# Substitutions in an antibody Fv against a Peptoniphilus protein

The target is the FeS cluster biogenesis domain-containing protein from Peptoniphilus.

Target sequence: MRIDSLALKYLHENSIDYIVIKSTMDIQFLGCACGGGTEAKIVPVVEEGRGEFKDSSKFILEVIDNINVYIGKSILNNLDDNSEVSVESKFFKKKLVVKNFKSEVLNKI

Starting Fv, numbered sequentially along each chain: VH: EVQLVESGGGLVKPGGSLKLSCAASGFIFSNRRMSWVRQTPEKRLEWVAMIRSDGSEKYYPDSVKGRFTISRDNAKNTLYLQMSSLRSEDTAMYYCARGYFGLPNDYWGQGTLVTVSA VL: DIQMTQSPASQSASLGESVTITCLASQTVGLKLAWYQQKPGKSPQLLIYAAKALQDGVPSRFSGSGSGTKFSFKISSLQAEDFVSYYCQQTSGNSYTFGGGTKLEIK

Computed backbone of the complex, before any changes:
């Protein structure tokens, strides 16, 4: 895993000491009128923090470019060397994201 | 249960070649960086190779660069070390070790012995 | 390659005492330092990563500290199983060099 240069600049400019990578469930309704259905998948969420991360028992620590990156133990198999922390800008808001996340689709058989 | 099983060690003469294998099970091999680490008779630990999870990049210390080649077959869950131009100082127990990104090795095999002797 | 200087090479101590082992890096490695334990006839086992983070299942009597070029590893309240060998390793960049090791012996 790596942090791209724009994300690193964002982190430094905002004095972010650590980031937390974990997952959430993204539930999408299939868009058909034929009875519908739901599709659930694990998507990454990146949180930012300053100081010391206090609740690390469910996380491993990877230090990347002097940034403390806390990775949820439940998503270790969803990441590899090609995964990347990036920044996206929408409507004048910047948000950290994870690229090349190996999503697992839940509730789909 | 995680397992790393090294094989292919043995006795070889200086200038000779040897290929080591490491069979992996109990984890997603294709997500992990893999390393070879050796322990000399004097008990010094020496890192000798690392390969990225997809095999795209390989890294070596100066002491083995150009003589050793790390490789992996993710379909067979197997790590390899091709050794050539072997020297007496290459005599060691060779361990296969599992990593995760730039983290240190969290699981090690039991090793395979390589002896380089005239 | 980054050179790691580990000291002492050997240390004697009694049960219940504390010991400290040090590693010096030839250049900064940030926080990318690990500590391993090796029992006789066994492969090394990771105790500490990122200078001070305990690996799962490692007793709290083991601790690490430091950053940059100077690192310390401490064992508090020594138990009989702790009298084995210990190694530091830096994992900065694409180089993974080890210290020379410390053998801990019961007095």
């Amino acid at each position: 895993m790596r942090i791209d240069s724009l994300a690193l600049k964002y982190l430094h400019e905002n004095s972010i000491d650590y980031i937390v990578i974990k997952s959430t469930m993204d539930i999408q309704f299939l868009g058909c009128a034929c009875g519908g259905g739901t599709e659930a998948k694990i998507v990454p969420v990146v949180e930012e923090g300053r100081g010391e991360f206090k609740d690390s028992s469910k996380f491993i620590l990877e230090v990347i470019d002097n940034i403390n990156v806390y990775i949820g133990k439940s998503i270790l198999n969803n990441l590899d060397d090609n995964s990347e922390v990036s920044v996206e800008s929408k409507f004048f808001k910047k948000k950290l994201v994870v690229k090349n996340f190996k999503s697992e689709v839940l509730n789909k058989i | 249960e995680v397992q790393l099983v090294e094989s292919g060690g043995g006795l070889v003469k200086p200038g000779g070649s040897l290929k080591l294998s490491c069979a992996a099970s109990g984890f997603i091999f294709s997500n992990r960086r893999m390393s070879w680490v050796r322990q000399t008779p004097e008990k010094r630990l020496e890192w000798v190779a690392m390969i990225r999870s997809d095999g795209s990049e390989k890294y070596y210390p100066d002491s083995v660069k150009g003589r050793f080649t790390i490789s992996r077959d993710n379909a067979k869950n197997t790590l390899y070390l091709q050794m050539s131009s072997l020297r007496s100082e290459d005599t060691a127990m060779y361990y296969c070790a599992r990593g995760y990104f730039g983290l240190p090795n969290d699981y090690w095999g039991q090793g395979t012995l390589v002896t380089v002797s005239a | 390659d980054i050179q790691m200087t580990q000291s002492p090479a050997s240390q004697s101590a009694s049960l219940g005492e504390s010991v400290t082992i040090t590693c010096l890096a030839s250049q900064t490695v940030g926080l990318k330092l690990a500590w391993y334990q090796q029992k006789p006839g066994k492969s090394p086992q990771l105790l500490i990563y990122a200078a001070k983070a305990l690996q799962d299942g490692v007793p709290s009597r083991f601790s690490g500290s430091g950053s940059g070029t100077k690192f310390s590893f401490k064992i508090s309240s020594l138990q009989a199983e702790d009298f084995v060998s210990y190694y530091c390793q830096q994992t900065s960049g694409n180089s993974y060099t080890f210290g020379g090791g410390t053998k801990l012996e019961i007095k």

None of these binders has been made or tested, so all structures and binding outcomes are computed predictions.

## Heavy-chain I to L at position 28 and S to R at position 53

The starting design is the first baseline. Its I28 rests against target N77, and its S53 hydrogen-bonds to target D81 through both backbone and side chain. What happens when both change?

Result: Predicted affinity falls sharply, and the baseline stays. No reliable complex emerges. Arginine may be too large to sit beside D81, though the two effects cannot be separated.

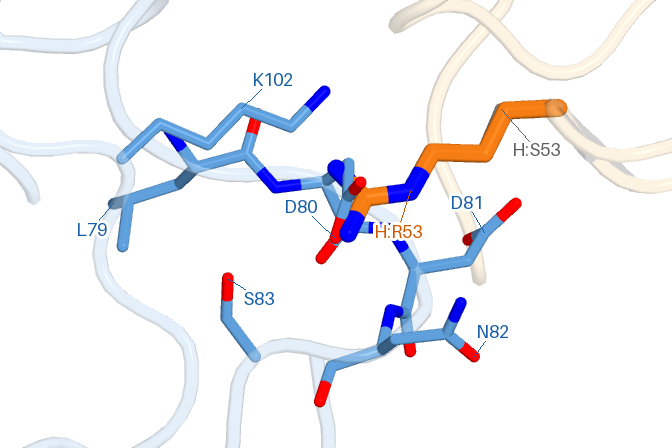
Heavy-chain S to R at position 53, overlaid on the baseline pose near target D80, D81 and N82, with the old side chain gray, the new one orange and target residues blue. The close-ups each come from a single predicted structure, whose polar contacts are dashed; the text counts only contacts that most of the models share.

## Heavy-chain F to S at position 101

F101 lies against target M1, I71, L79, D80 and D81. How does a small polar residue compare?

Result: The modelled interaction gets stronger, and this variant becomes the baseline. S101 hydrogen-bonds to target E62 and the backbone of M1. These polar partners apparently suit a hydroxyl well enough to outweigh the lost packing.

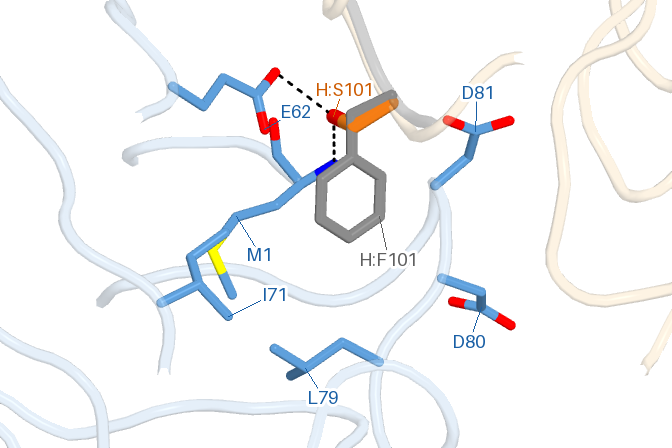
Heavy-chain F to S at position 101, with target M1, E62, I71 and L79.

## Heavy-chain R to K at position 52, Y to A at position 100 and S to A at position 101

R52 hydrogen-bonds to target D81 and N82, close to the like-charged R2. Y100 contacts target I60 and L76, bonding to the latter's backbone, while S101 bonds to target M1 and E62. What do smaller side chains do here?

Result: The variant is predicted to bind far more weakly and is dropped. Its placement is uncertain, plausibly because the alanines remove both aromatic packing and hydrogen bonds.

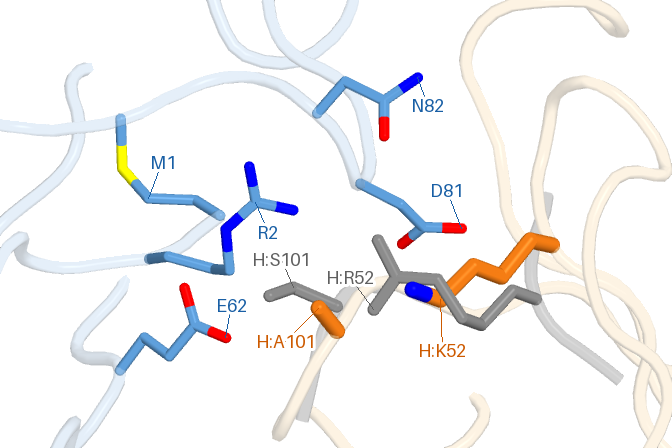
Heavy-chain R to K at position 52 and S to A at position 101, with target M1, E62 and D81.

## Heavy-chain I to V at position 28 and N to K at position 31

I28 touches target N77. N31 touches target D80 and hydrogen-bonds to target K102 and the backbones of N77 and L79. How do valine and lysine fare?

Result: The pair is expected to hurt badly and is not kept. V28 still meets N77, and K31 gains a salt bridge to D80. However, the hydrogen bonds of N31 disappear, as does the one from heavy-chain Y100 to target L76, probably costing more than the bridge repays.

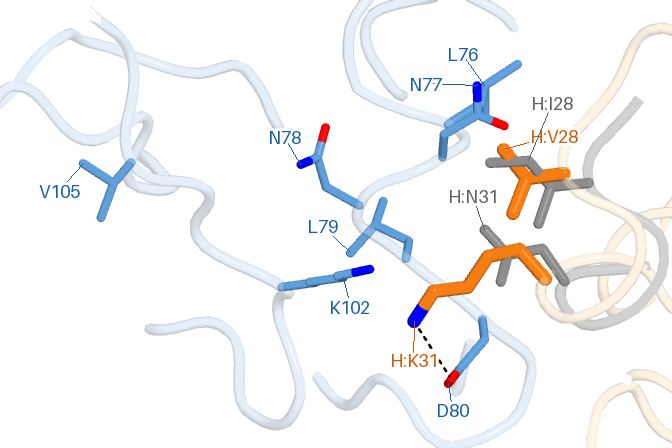
Heavy-chain N to K at position 31 and I to V at position 28, with target N77, D80 and K102.

## Heavy-chain R to K at position 33 and Y to N at position 100, light-chain D to K at position 56

R33 forms a salt bridge with target D81, and D56 forms one with target K73. Y100 sits against target I60 and L76. What follows from replacing all three?

Result: The modelled interaction gets much weaker, leaving the baseline unchanged. There is no dependable binding geometry. Repulsion between light-chain K56 and target K73 may contribute, as may the missing ring.

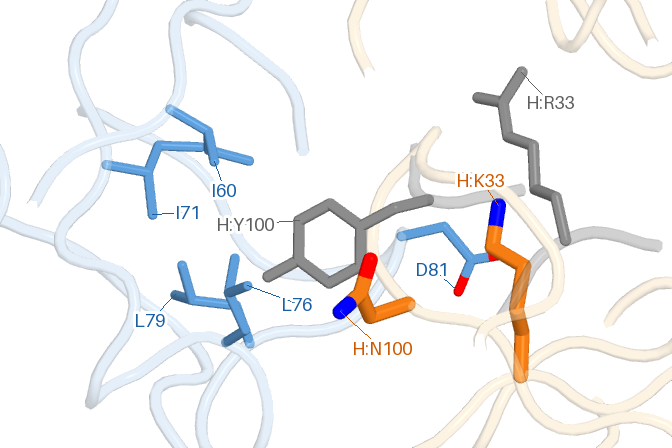
Heavy-chain Y to N at position 100 and R to K at position 33, with target I60, L76 and D81.

## Heavy-chain G to K at position 102 and L to I at position 103, light-chain L to I at position 31

The G102 backbone hydrogen-bonds to target E62, which L103 also touches. L31 leans on target V63. What is the effect of a lysine and two isoleucines?

Result: Together they are predicted to impair binding severely and are discarded. The Fv cannot be placed with confidence. Replacing glycine may distort the loop that holds E62.

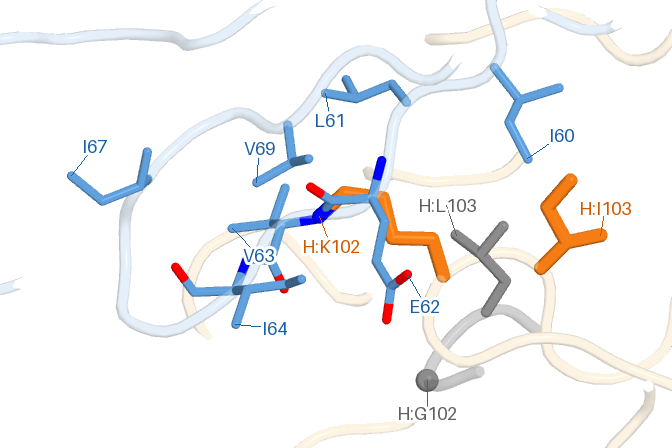
Heavy-chain L to I at position 103 and G to K at position 102, overlaid on the baseline pose near target I60, E62 and V63.

## Heavy-chain R to W at position 52 and L to Y at position 103, light-chain Y to V at position 49

R52 bonds to target D81 and N82, and L103 touches target E62. Framework residue Y49 covers target L61 and bonds to its backbone. Does redistributing the aromatic rings matter?

Result: Predicted affinity falls steeply, so the baseline holds. W52 contacts D81 without hydrogen bonds, Y103 meets target I60 and L61, and V49 only grazes L61. Heavy-chain S53 gains a bond to the D81 backbone, but heavy-chain Y100 loses its bond to target L76. The net loss of hydrogen bonding is a likely cause.

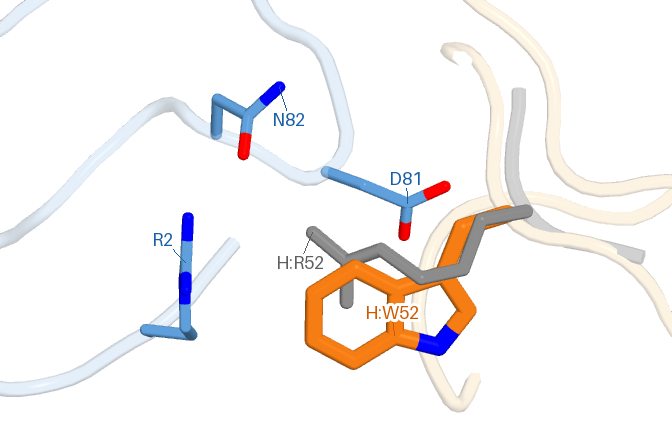
Heavy-chain R to W at position 52, with target R2, D81 and N82.

## Heavy-chain S to H at position 53

S53 nestles against target D81 and hydrogen-bonds to it. How does a larger polar residue do?

Result: This substitution alone is expected to hurt greatly and is rejected. No convincing complex forms, suggesting that the site needs serine's small size or precisely placed hydroxyl.

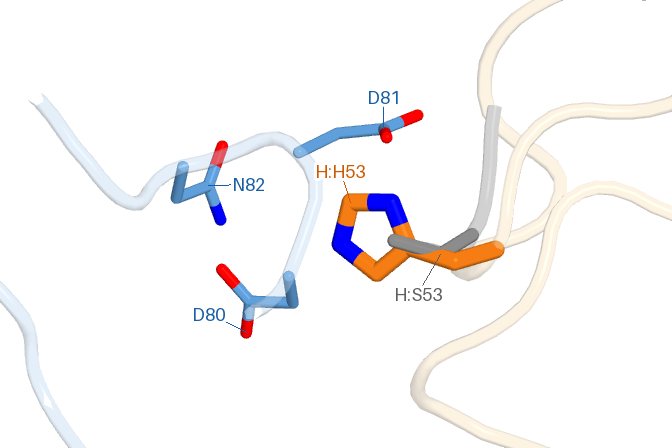
Heavy-chain S to H at position 53, with target D80, D81 and N82.

## Heavy-chain G to Y at position 102, light-chain Y to I at position 49

G102 bonds through its backbone to target E62, and Y49 holds target L61. What if one position gains a tyrosine while the other gives one up?

Result: The variant is predicted to bind much more weakly and is set aside. Its orientation is unresolved. Crowding near E62 and loss of the bond to L61 are both possible causes.

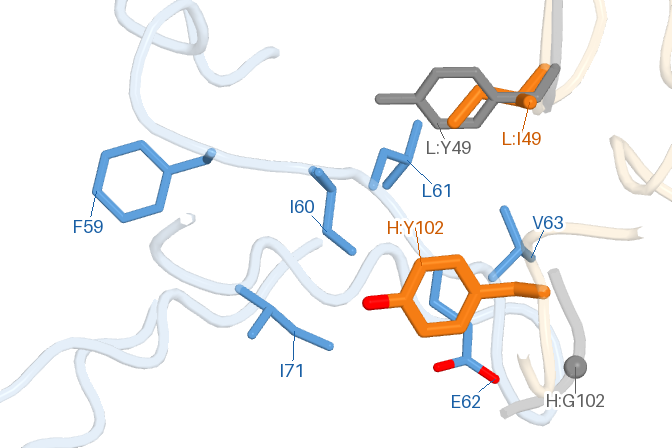
Heavy-chain G to Y at position 102 and light-chain Y to I at position 49, overlaid on the baseline pose near target L61 and E62.

## Heavy-chain Y to R at position 100

Y100 lies on target I60 and L76 and bonds to the L76 backbone. How does arginine compare?

Result: The modelled interaction gets far weaker, and tyrosine stays. The variant has no well-defined pose. A flexible, charged side chain probably matches this hydrophobic patch poorly.

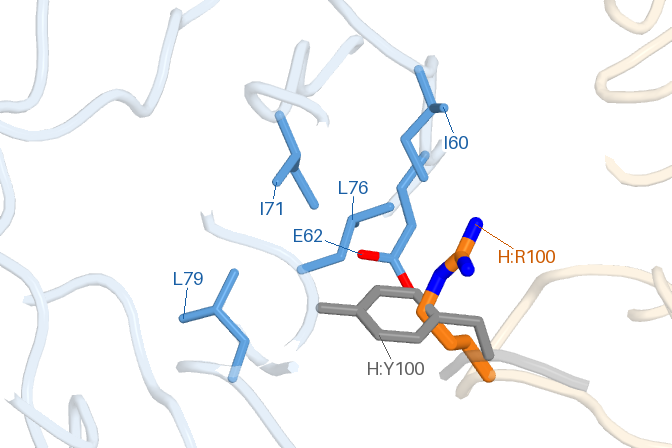
Heavy-chain Y to R at position 100, with target I60, I71, L76 and L79.

## Light-chain Y to A at position 49

Y49 both packs against target L61 and bonds to its backbone. What does trimming it to a methyl group do?

Result: Predicted affinity falls, and the baseline is retained. A49 makes no lasting target contact, and heavy-chain Y100 loses its bond to target L76. The framework tyrosine may therefore help seat the heavy-chain loop too.

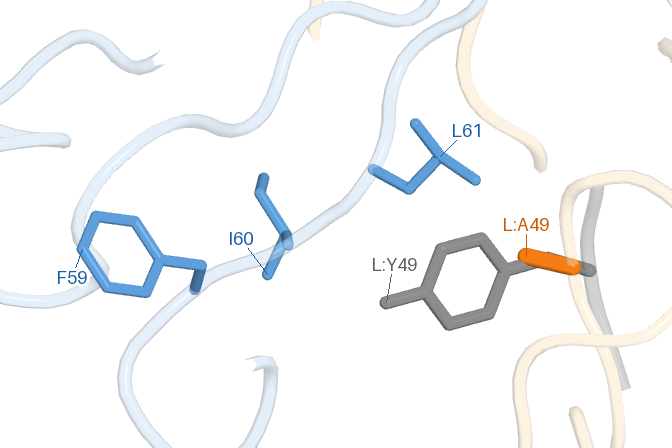
Light-chain Y to A at position 49, with target F59, I60 and L61.

## Light-chain S to T at position 95

S95, in CDR-L3, has no persistent contact with the target. Does an extra methyl group make a difference?

Result: Predicted affinity is essentially unchanged, and the baseline keeps serine. T95 also stays clear of the target, which likely explains the indifference.

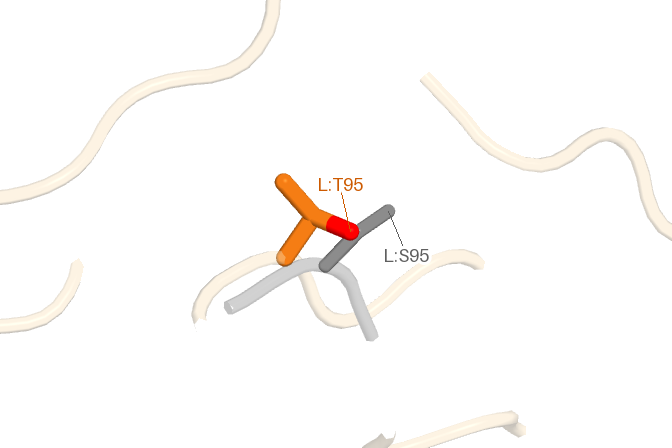
Light-chain S to T at position 95, with no target residue near enough to show.

## Light-chain D to N at position 56

D56 forms a salt bridge with target K73. What happens with a neutral residue of similar shape?

Result: Asparagine is predicted to impair binding severely and is not adopted. The complex loses its clear arrangement. Since size hardly changes, the negative charge appears to be what matters.

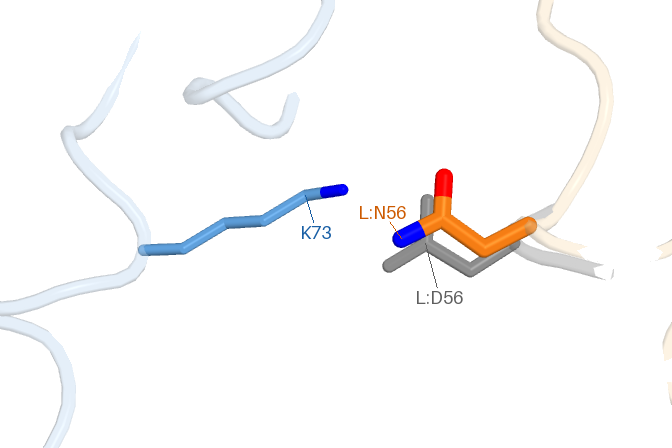
Light-chain D to N at position 56, with target K73.

## Heavy-chain R to H at position 52 and L to V at position 103

R52 bonds to target D81 and N82 near target R2, and L103 rests on target E62. How do two shorter residues fare?

Result: The modelled interaction gets much weaker, and the baseline stands. H52 touches D81 without arginine's hydrogen bonds, and V103 scarcely reaches target I60. Heavy-chain S53 gains a bond to the D81 backbone, while heavy-chain Y100 loses its bond to target L76. Looser CDR-H3 packing may contribute, but neither substitution is isolated.

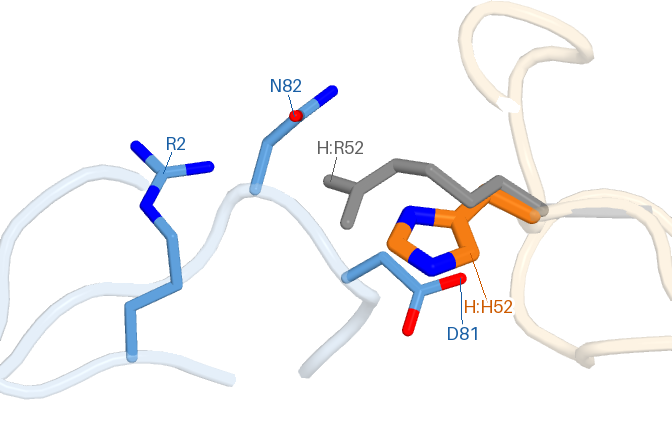
Heavy-chain R to H at position 52, with target R2, D81 and N82.

## Heavy-chain I to F at position 28 and S to F at position 53

I28 contacts target N77, and S53 bonds to target D81. What does phenylalanine do at both sites?

Result: Predicted affinity falls a long way, and neither substitution is kept. No trustworthy pose is found. As with arginine and histidine, bulk at position 53 probably disrupts the fit against D81.

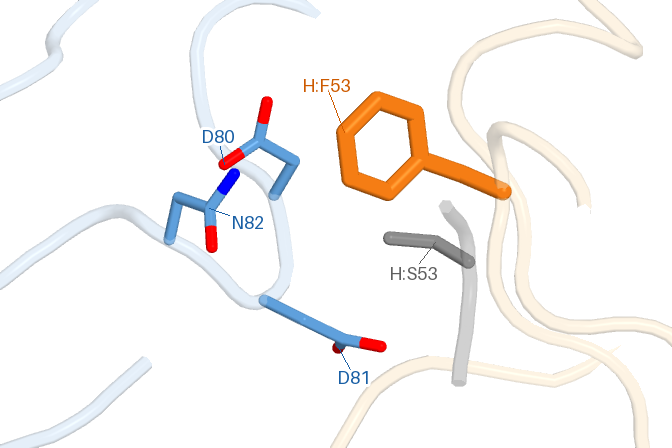
Heavy-chain S to F at position 53, with target D80, D81 and N82.

## Heavy-chain N to R at position 31, light-chain A to P at position 53

N31 bonds to target N77, L79 and K102 and touches D80, whereas A53 has no stable target contact. What do arginine and proline change?

Result: The variant is predicted to bind more tightly and becomes the baseline. R31 lies along target N77 and K102 and, unlike the earlier lysine, keeps the bond to the N77 backbone. P53 meets target L61. Added packing at either site could explain the gain.

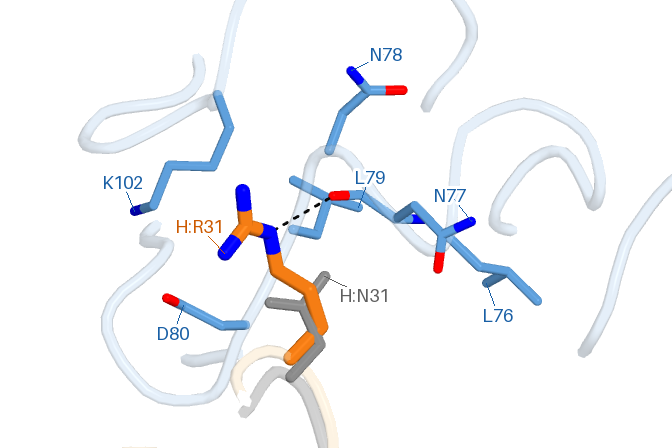
Heavy-chain N to R at position 31, with target N77, L79, D80 and K102.

## Heavy-chain R to H at position 52, D to T at position 54 and Y to F at position 100

R52 touches target D81 near target R2, and both R52 and D54 bond to target N82. Y100 contacts target I60 and L76, bonding to the L76 backbone. How does this combination fare?

Result: Predicted affinity rises, and all three substitutions enter the baseline. H52 rests on D81, T54 only brushes N82, and F100 gives up the hydrogen bond while extending its packing to target I71 and L79. Fuller hydrophobic contact and less repulsion from R2 may both help. H52 also appears in an earlier unfavorable variant, so it cannot be credited alone.

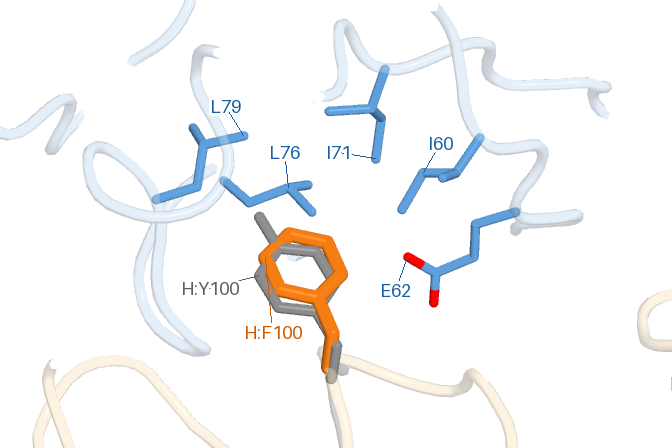
Heavy-chain Y to F at position 100, with target I60, I71, L76 and L79.

## Heavy-chain I to P at position 28 and F to R at position 100

I28 touches target N77, and F100 covers target I60, I71, L76 and L79. What happens with proline and arginine in their places?

Result: The pair is expected to hurt substantially, and the baseline remains. P28 still touches N77. R100 keeps I60 and forms a salt bridge with target E62, but leaves the rest of the patch. Heavy-chain S101 and G102 lose their bonds to E62, and heavy-chain L103 loses contact with I60. Arginine seems to compete with its own loop for E62.

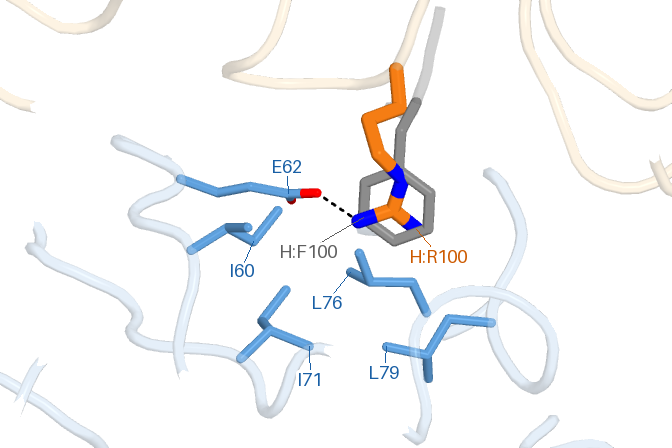
Heavy-chain F to R at position 100, with target I60, E62, I71 and L76.

## Which design is best overall?

The best design carries heavy-chain R31, H52, T54, F100 and S101, plus light-chain P53. It is predicted to bind far more tightly than the start, with a confidently modelled interface, although T54 and P53 are not among its steady contacts.

Final sequence: VH: EVQLVESGGGLVKPGGSLKLSCAASGFIFSRRRMSWVRQTPEKRLEWVAMIHSTGSEKYYPDSVKGRFTISRDNAKNTLYLQMSSLRSEDTAMYYCARGFSGLPNDYWGQGTLVTVSA VL: DIQMTQSPASQSASLGESVTITCLASQTVGLKLAWYQQKPGKSPQLLIYAAKPLQDGVPSRFSGSGSGTKFSFKISSLQAEDFVSYYCQQTSGNSYTFGGGTKLEIK

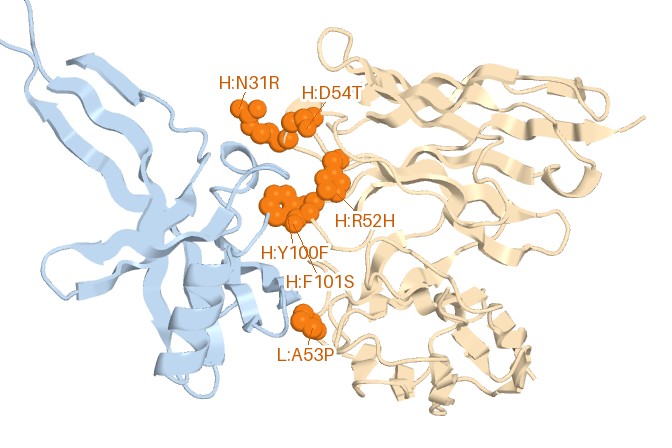
The whole final complex, with the target pale blue, the binder pale orange and side chains that differ from the start as orange spheres.

## What does this target want from a binder?

In heavy-chain CDR-H3, the predictions favor an aromatic ring at position 100, with phenylalanine covering target I60, I71, L76 and L79. Next to it, they favor serine at 101 and glycine at 102 to hydrogen-bond with target E62, and leucine at 103 for packing.

Target D81 is held by the positive charge of heavy-chain R33 and the small hydroxyl side chain of heavy-chain S53, with H52 alongside. Heavy-chain I28 and R31 cover target N77, with R31 bonding to its backbone. On the light chain, the predictions favor tyrosine at 49 against target L61 and a negative charge at 56 facing target K73, while L31 and K32 engage target V63.

They disfavor bulk at heavy-chain 53, arginine at heavy-chain 100, and loss of the light-chain Y49 ring or D56 charge. Replacing heavy-chain G102 or L103 also looks risky, though that evidence comes only from combined substitutions. A new salt bridge is not expected to help when it displaces established packing and hydrogen bonds.